Q: What is the target?

A: It is the pyocin activator protein PrtN from Betaproteobacteria, or possibly one domain of it. The binder is an 88-residue minibinder.

Q: The target sequence is: MANQEIESQRAPCVADELLQTLSNRYGSVLSSKALIKELGYPSAASFHQALARGTVPVPIFKIEHRRGSFALSLDVATWLSRQRAQAITSE

The binder starts as: SKEEFKQVLKELAEGGIEFVIELPEGITEEELKEHQELMEIVMEVMSRESLEKLVKILREQLKGAEKGSDLHIFYQANLNHAEDILAQ

Predicted structure:
């Protein structure tokens, strides 16, 4: 006699919803203008100083033969989800 | 205000005024910090040709700056900013 398996549906996590939103708006790769906005920097100067100091909270990469700095929407969504989770658990 | 000043510069650039940034030899960290906001605003209104020249100067200055120093950080930040404008 075979037992029926109960399969639970996993609710979408906040990171997945954030990734979908960022991907719909910007695609899979964010350039600096999007990063300044979505990481909450008050100015381009503050972002570029953080970038030069190595304190931007997501991995930043260069694309060969392309100017500017880039990050994955996945990494920004993951970081934002983590910040939200910390804020909820603090209060 | 900063926004009013930036708008005036944009209008002058649209009228044909060519803005440039020159980095004198021996500029100190204090002098660079003092002018950083002005440099940021001017970069936004520079022609692509003038901005390309600035990129070349910043790359040369980076070669001479000690890695990890505040001067190196400021040159790198301004280079990154100029590259972002040129990417648009």
């Amino acid at each position: 006699m075979a037992n029926q398996e109960i399969e639970s549906q996993r609710a979408p996590c906040v990171a997945d919803e954030l990734l979908q939103t960022l991907s719909n708006r910007y695609g899979s790769v964010l350039s600096s203008k999007a990063l300044i906005k979505e990481l909450g920097y008050p100015s381009a100067a503050s972002f570029h100083q953080a970038l030069a100091r190595g304190t931007v909270p997501v991995p930043i990469f260069k694309i060969e033969h392309r100017r500017g700095s880039f990050a994955l929407s996945l990494d920004v969504a993951t970081w934002l989800s983590r910040q939200r989770a910390q804020a909820i658990t603090s209060e | 205000s900063k926004e009013e000043f930036k708008q005036v510069l944009k209008e002058l650039a649209e009228g044909g005024i060519e803005f440039v940034i020159e980095l004198p030899e021996g500029i100190t960290e204090e002098e660079l910090k003092e002018h950083q906001e002005l440099m940021e605003i001017v970069m936004e209104v520079m022609s692509r040709e003038s901005l390309e020249k600035l990129v070349k100067i910043l790359r040369e200055q980076l070669k001479g700056a000690e890695k990890g120093s505040d001067l190196h950080i400021f040159y790198q930040a301004n280079l990154n900013h100029a590259e972002d404008i040129l990417a648009q």

Where do they meet?

A: The site on the target includes helical residues Ser32, Ala44, Ala45, Phe47, His48, Gln49, Leu51, Ala52 and Arg53, and loop residues Arg67, Gly68 and Ser69. The binder meets it mainly with helix 4, with some contact from helices 2 and 3. All structures and outcomes here are computed predictions, and none comes from an assay.

Q: If Glu83Lys goes into the binder's helix 4, is the predicted complex more or less stable?

A: Less stable. Glu83 lies against the target's Arg67 and forms a salt bridge with it. Lysine would put a positive charge beside another, which probably explains the loss, though the variant has no reliable docked structure to inspect. The starting design remains the running best.

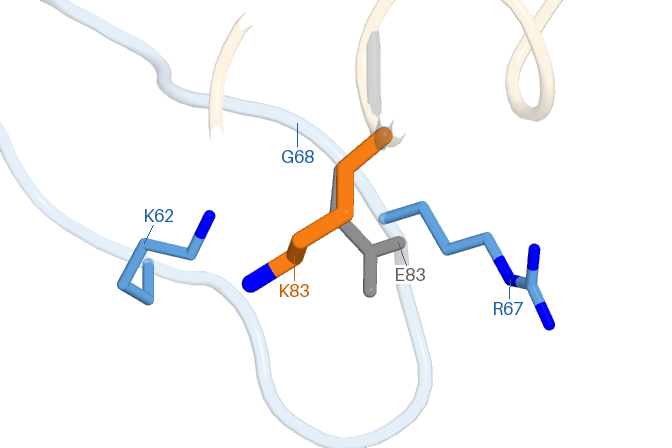
Glu83Lys overlaid on the earlier pose, with the old side chain gray, the new one orange, and target Lys62, Arg67 and Gly68 blue. In every panel, a dashed line is a polar contact in that particular model; the text counts only contacts that most of the models share.

Q: Is a gain, a loss or no change predicted from Ala87Ser, near the end of helix 4?

A: No change. Alanine and serine both rest against the target's Arg67. Serine is only a little larger, and its hydroxyl seems to add nothing useful. Alanine stays.

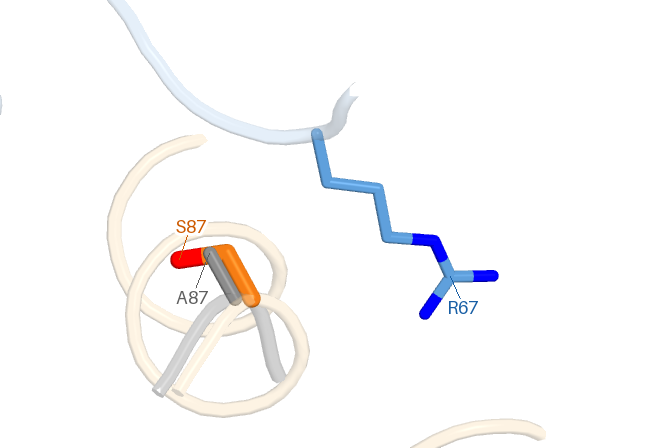
Ala87Ser beside target Arg67.

Q: Relative to the running best, is Asp70Lys expected to raise or lower binding?

A: Lower it, most likely. Asp70, in the binder's helix 4, forms a salt bridge with the target's Arg53. Reversing the charge presumably turns attraction into repulsion, and the variant cannot be placed on the target with confidence. Aspartate stays.

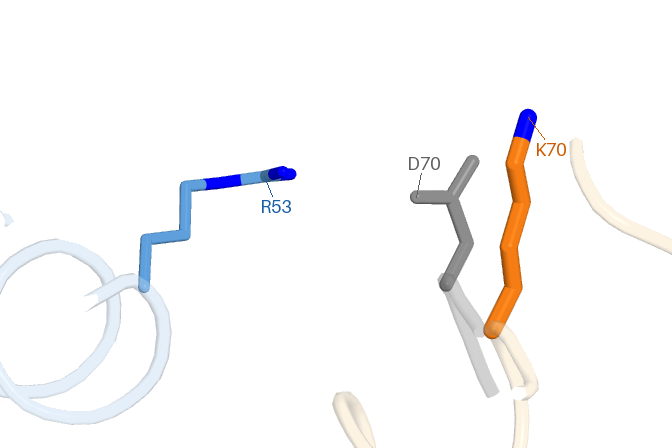
Asp70Lys overlaid on the earlier pose, near target Arg53.

Q: Is the Glu40Arg variant predicted to bind more tightly than the running best?

A: No; predicted binding is weaker. Glu40, in the binder's helix 2, leans on the target's Ala45. With arginine the docking becomes uncertain. No salt bridge is lost here, so the trouble may be arginine's length, or its positive charge near an arginine-bearing site. The mutation is dropped.

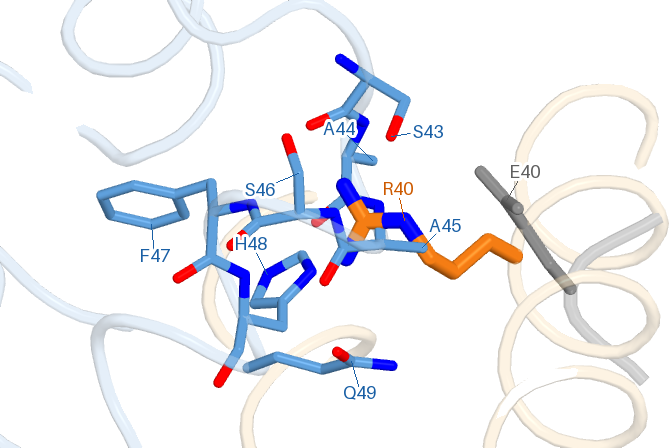
Glu40Arg overlaid on the earlier pose, near target Ala44, Ala45, His48 and Gln49.

Q: With Phe74Tyr in helix 4, is the modelled complex more or less stable?

A: Less stable. The binder's Phe74 only grazes the target's Gln49, and the tyrosine variant has no dependable pose. So faint a contact does not explain why an added hydroxyl hurts. Phenylalanine stays.

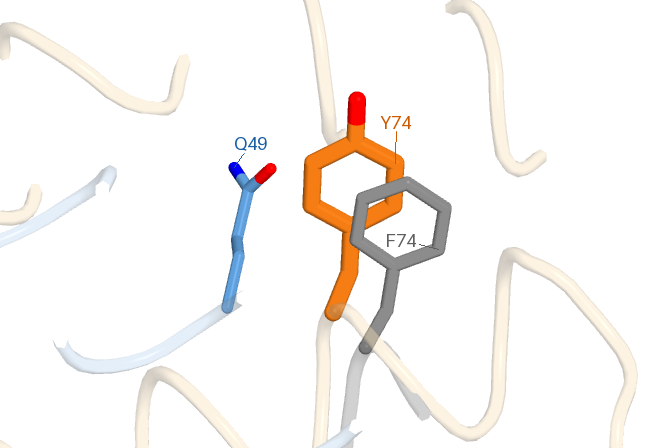
Phe74Tyr near target Gln49.

Q: What is the prediction for Asp84Asn in helix 4: gain, loss or no change?

A: Loss. The binder's Asp84 nestles against the target's Ser32 and His48 and hydrogen-bonds to both. Asparagine has nearly the same shape, but it is neutral and replaces one accepting oxygen with a donor group. Its binding mode is unresolved, suggesting that these partners need the carboxylate. Asp84 is kept.

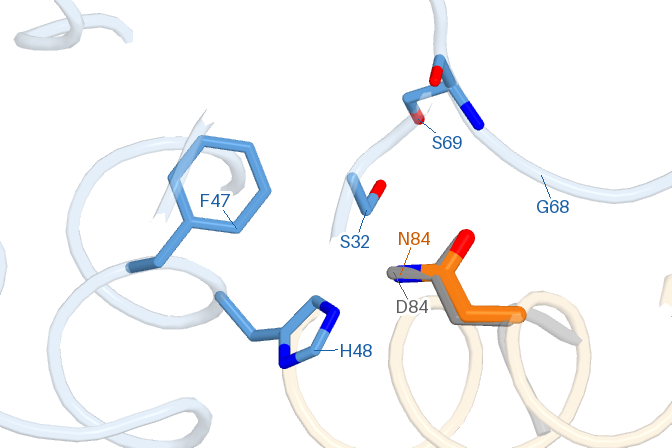
Asp84Asn overlaid on the earlier pose, near target Ser32 and His48.

Q: Should Asn80Tyr, also in helix 4, raise or lower predicted binding?

A: Raise it, most likely, and by a lot. The binder's Asn80 touches the target's His48 and Leu51. Tyrosine keeps both contacts and reaches Ala52 too. Its ring plausibly covers this largely nonpolar patch better than a small polar amide does. This variant becomes the running best.

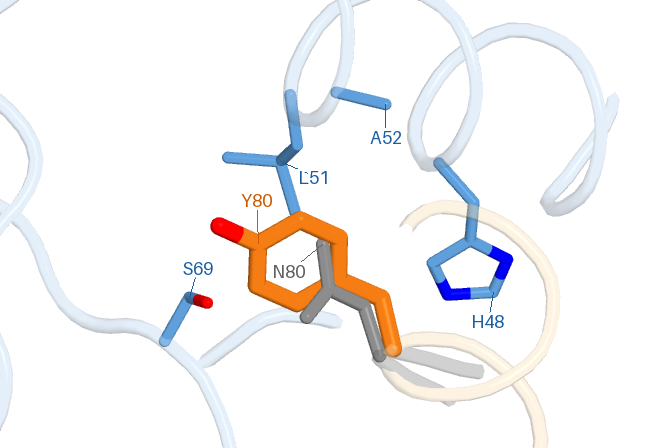
Asn80Tyr with target His48, Leu51, Ala52 and Ser69.

Q: Does Tyr80Leu bind more tightly than that new running best in the model?

A: No, predicted binding is essentially unchanged. Leucine keeps the contact with the target's Leu51 but gives up His48 and Ala52. This suggests that nonpolar contact at Leu51 matters more than the ring or its wider reach. Tyrosine is carried forward.

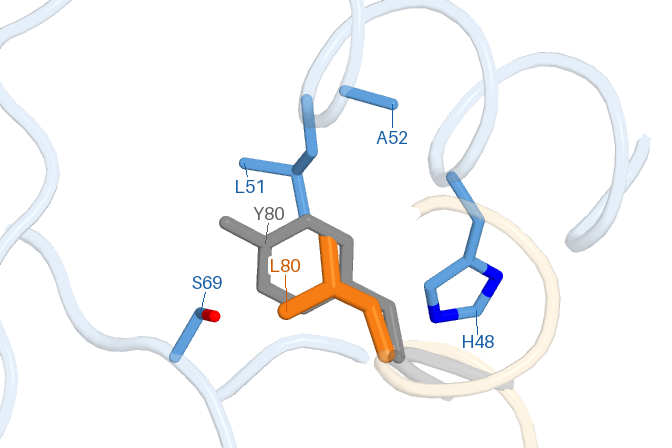
Tyr80Leu with target His48, Leu51, Ala52 and Ser69.

Q: If the binder takes Ala87Val, is the complex expected to be more or less stable?

A: Less stable. Valine meets the target's Arg67 just as alanine does, so the contacts give no clear cause. Its branched side chain may be too bulky here, and it suits a helix less well. Ala87 stays.

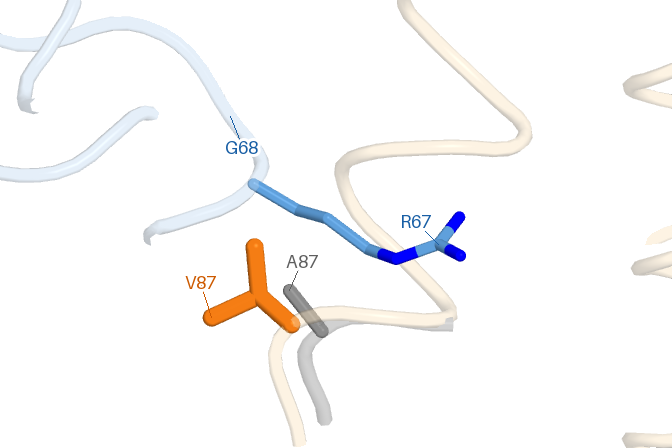
Ala87Val beside target Arg67 and Gly68.

Q: Is a gain, a loss or no change expected from Gln76Met in helix 4?

A: No change. Both side chains lie against the target's Ala52. They are similar in length, and a more hydrophobic tip apparently gains little from one methyl group. Glutamine stays.

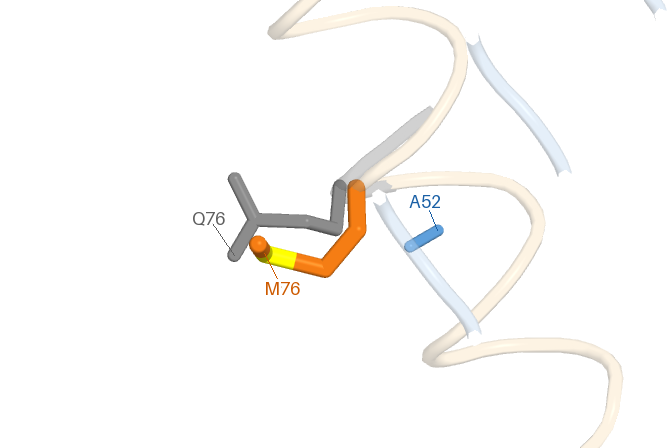
Gln76Met beside target Ala52.

Q: Would Glu40Thr in helix 2 be expected to raise or lower binding?

A: Neither; it would likely leave binding unchanged. The shorter threonine only brushes the target's Ala45, where glutamate makes firmer contact. The acid therefore seems dispensable in this design, and arginine's earlier penalty probably reflects what arginine adds. Glu40 is retained.

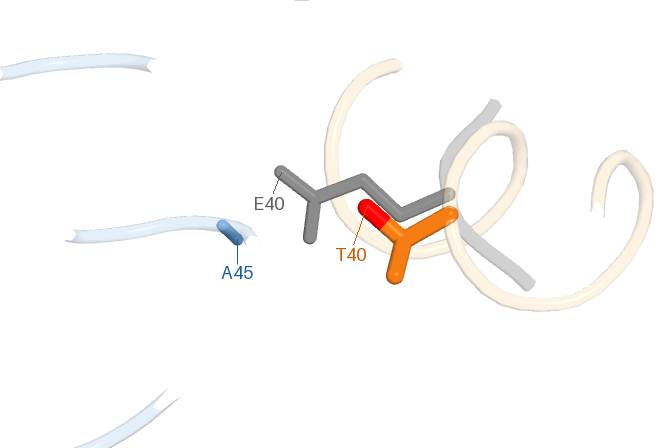
Glu40Thr beside target Ala45.

Q: Is the Asp84Gln variant predicted to bind more tightly than the running best?

A: No; predicted binding is far weaker. Asp84 still hydrogen-bonds to the target's Ser32 and His48 in the running best, while the glutamine variant has no trustworthy placement. Like asparagine, glutamine removes the charge, and its extra length may also spoil the geometry. Aspartate stays.

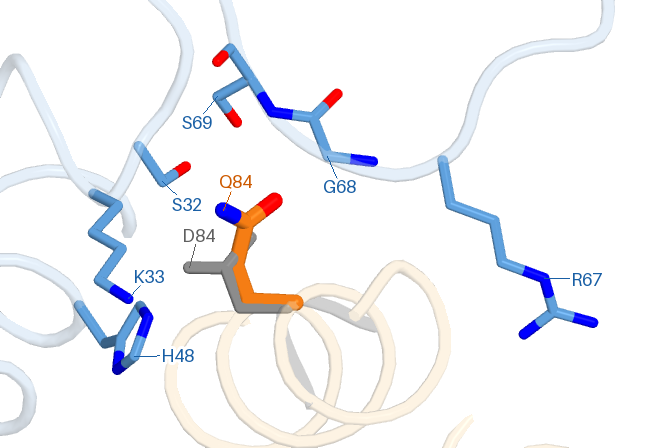
Asp84Gln overlaid on the earlier pose, near target Ser32, Lys33 and His48.

Q: With His81Phe in helix 4, is the computed complex more or less stable?

A: More stable. Both rings sit against the target's His48, but contacts shift elsewhere. The binder's Leu32 gains a backbone hydrogen bond to the target's Gln49, and its Gln36 settles against Ala45 and Gln49, while its Ile73 leaves Ala52. Removing a polar ring may let the binder seat better. This is the new running best.

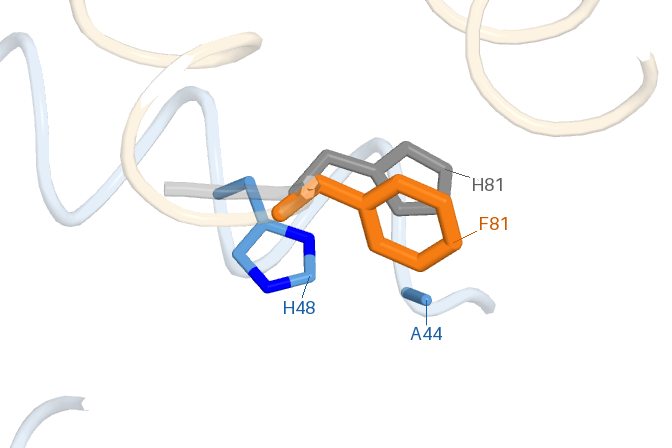
His81Phe with target Ala44 and His48.

Q: Does the prediction show a gain, a loss or no change from Leu23Asn, in a binder loop?

A: A loss. Neither residue has lasting contact with the target. The binder's Glu29 gains a salt bridge to the target's Arg53, but the hydrogen bond between binder Leu32 and target Gln49 disappears. The effect looks indirect, perhaps because leucine helps hold the loop against the binder's own core. Leu23 stays.

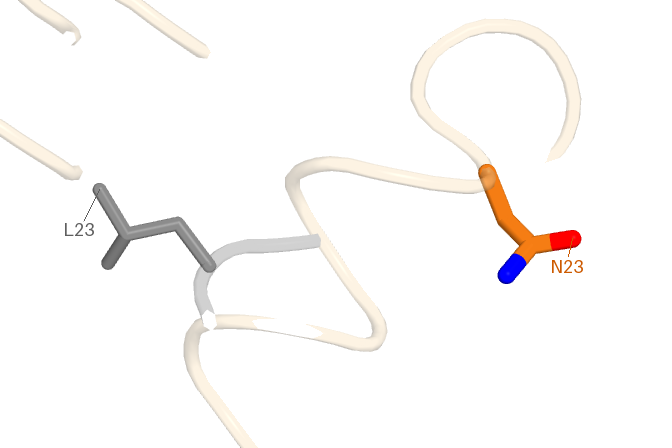
Leu23Asn, with the old binder overlaid on the new pose and no target residue near enough to draw.

Q: Is Pro24Glu, next along that loop, expected to raise or lower binding?

A: Lower it, most likely. Neither side chain steadily touches the target. The binder's Ile73, Phe81 and Asp84 gain contact with the target's Ala52, Ala44 and His48, respectively, but its Leu32 and Gln36 lose their hold on Gln49 and Ala45. Proline's rigidity may help position helix 2, and it is kept.

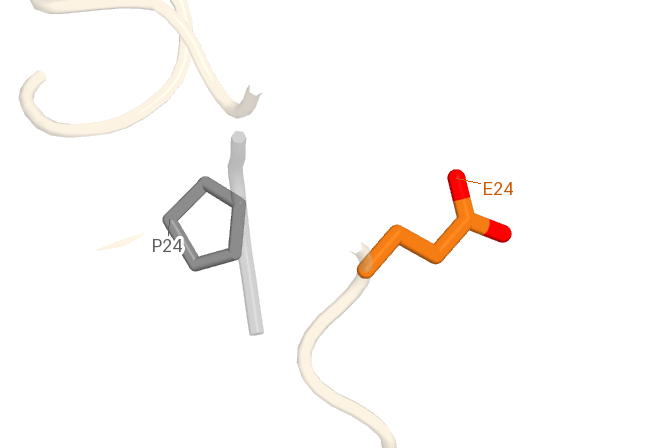
Pro24Glu, with the old binder overlaid on the new pose and no target residue near enough to draw.

Q: Does the Ala87Gly variant bind more tightly than the running best, as modelled?

A: No, modelled binding is essentially unchanged. Glycine scarcely reaches the target's Arg67, the binder's Arg59 comes near that same positive charge, and its Tyr80 loses contact with the target's His48. These shifts have little net effect. Alanine stays, though its methyl seems to contribute little.

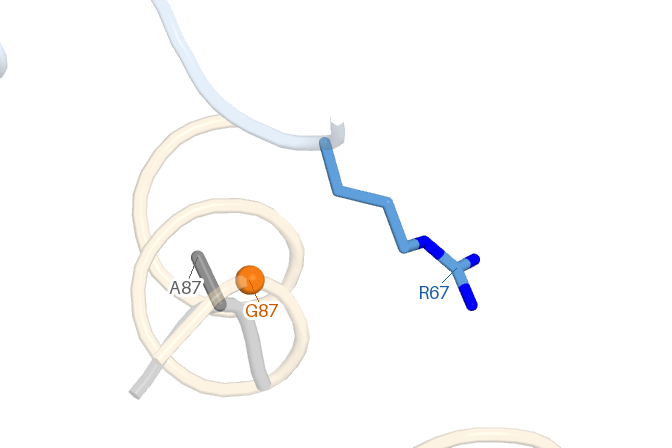
Ala87Gly beside target Arg67.

Q: If Glu22Lys goes into the binder's loop, is the predicted complex more or less stable?

A: About equally stable. Neither residue makes a persistent contact with the target. Reversing a charge is probably harmless here because it has no partner across the interface. Glu22 stays.

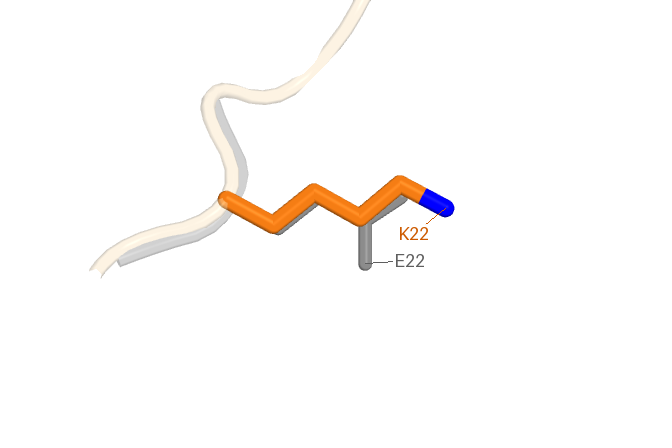
Glu22Lys, with no target residue near enough to draw.

Q: Is Phe81Ala in helix 4 a predicted gain, a loss or no change?

A: A gain. Alanine still touches the target's His48, and the binder's Glu40 now reaches His48 too. Glu40 gives up its contact with the target's Ala44 and its hydrogen bond to the Ala45 backbone. The binder's Glu83 lies less closely against Arg67 but keeps the salt bridge.

Since phenylalanine beats histidine and alanine beats phenylalanine, size alone is not the explanation. The position may prefer a nonpolar residue, with a small one leaving room for Glu40. This variant becomes the running best.

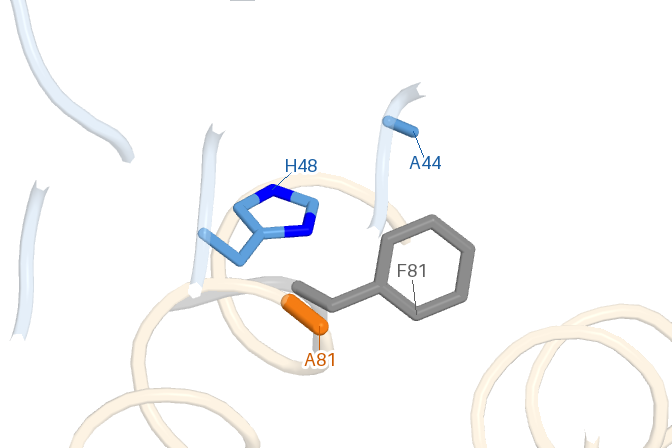
Phe81Ala with target Ala44 and His48.

Q: Relative to the running best, is Glu83Arg expected to raise or lower binding?

A: Lower it, most likely, and sharply. The mutation removes the acid that pairs with the target's Arg67, and no credible docked arrangement emerges. As with lysine at this position, facing positive charges are the likely cause. Glu83 stays.

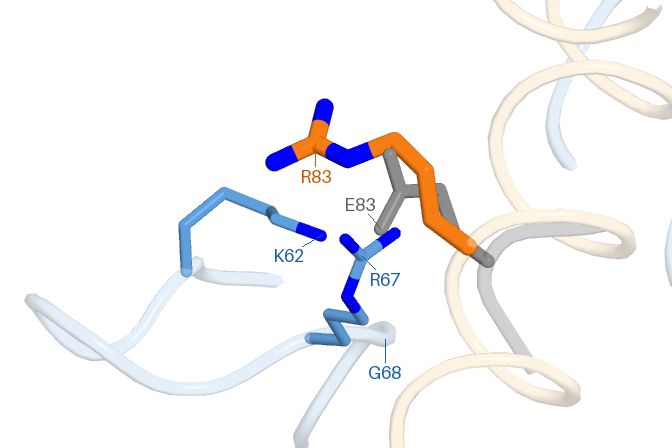
Glu83Arg overlaid on the earlier pose, near target Lys62, Arg67 and Gly68.

Q: Which design is best overall?

A: The one carrying Asn80Tyr and His81Ala, the latter reached by way of phenylalanine. It is predicted to bind far better than the start, with a confidently modelled interface.

Its sequence is: SKEEFKQVLKELAEGGIEFVIELPEGITEEELKEHQELMEIVMEVMSRESLEKLVKILREQLKGAEKGSDLHIFYQANLYAAEDILAQ

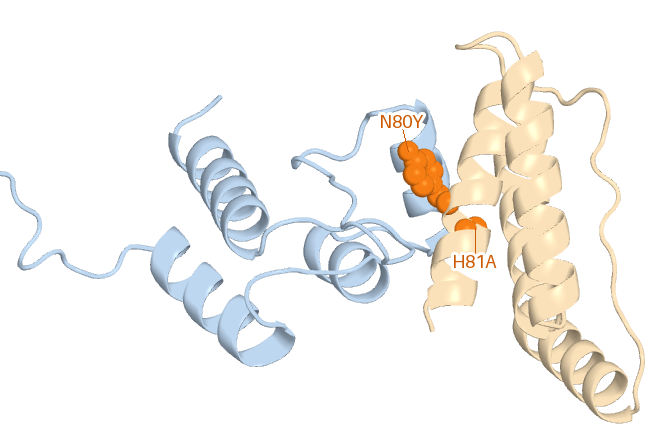
The final complex, with the target pale blue, the binder pale orange, and side chains that differ from the start as orange spheres.

Q: What does this target want from a binder?

A: The predictions favor a helix with nonpolar contacts flanked by well-placed acids. Binder position 80 does well with tyrosine or leucine against the target's Leu51, and position 81 does best with alanine, among the residues tried, beside His48. Asp84 supplies hydrogen bonds to the target's Ser32 and His48, and Glu83 pairs with Arg67. The binder's Glu52 also pairs with Arg67, though it is never varied. Asp70 pairs with the target's Arg53 at the start, but that bridge is not among the final contacts.

From helix 2, the binder's Leu32 backbone, Gln36 and Glu40 add support around the target's Ala45, His48 and Gln49. Position 40 also tolerates threonine, position 76 methionine, and position 87 serine or glycine.

The predictions argue against positive charges at binder positions 40, 70 and 83, amides at 84, valine at 87 and tyrosine at 74. They also favor keeping Leu23 and Pro24, which appear to support the interface from a distance.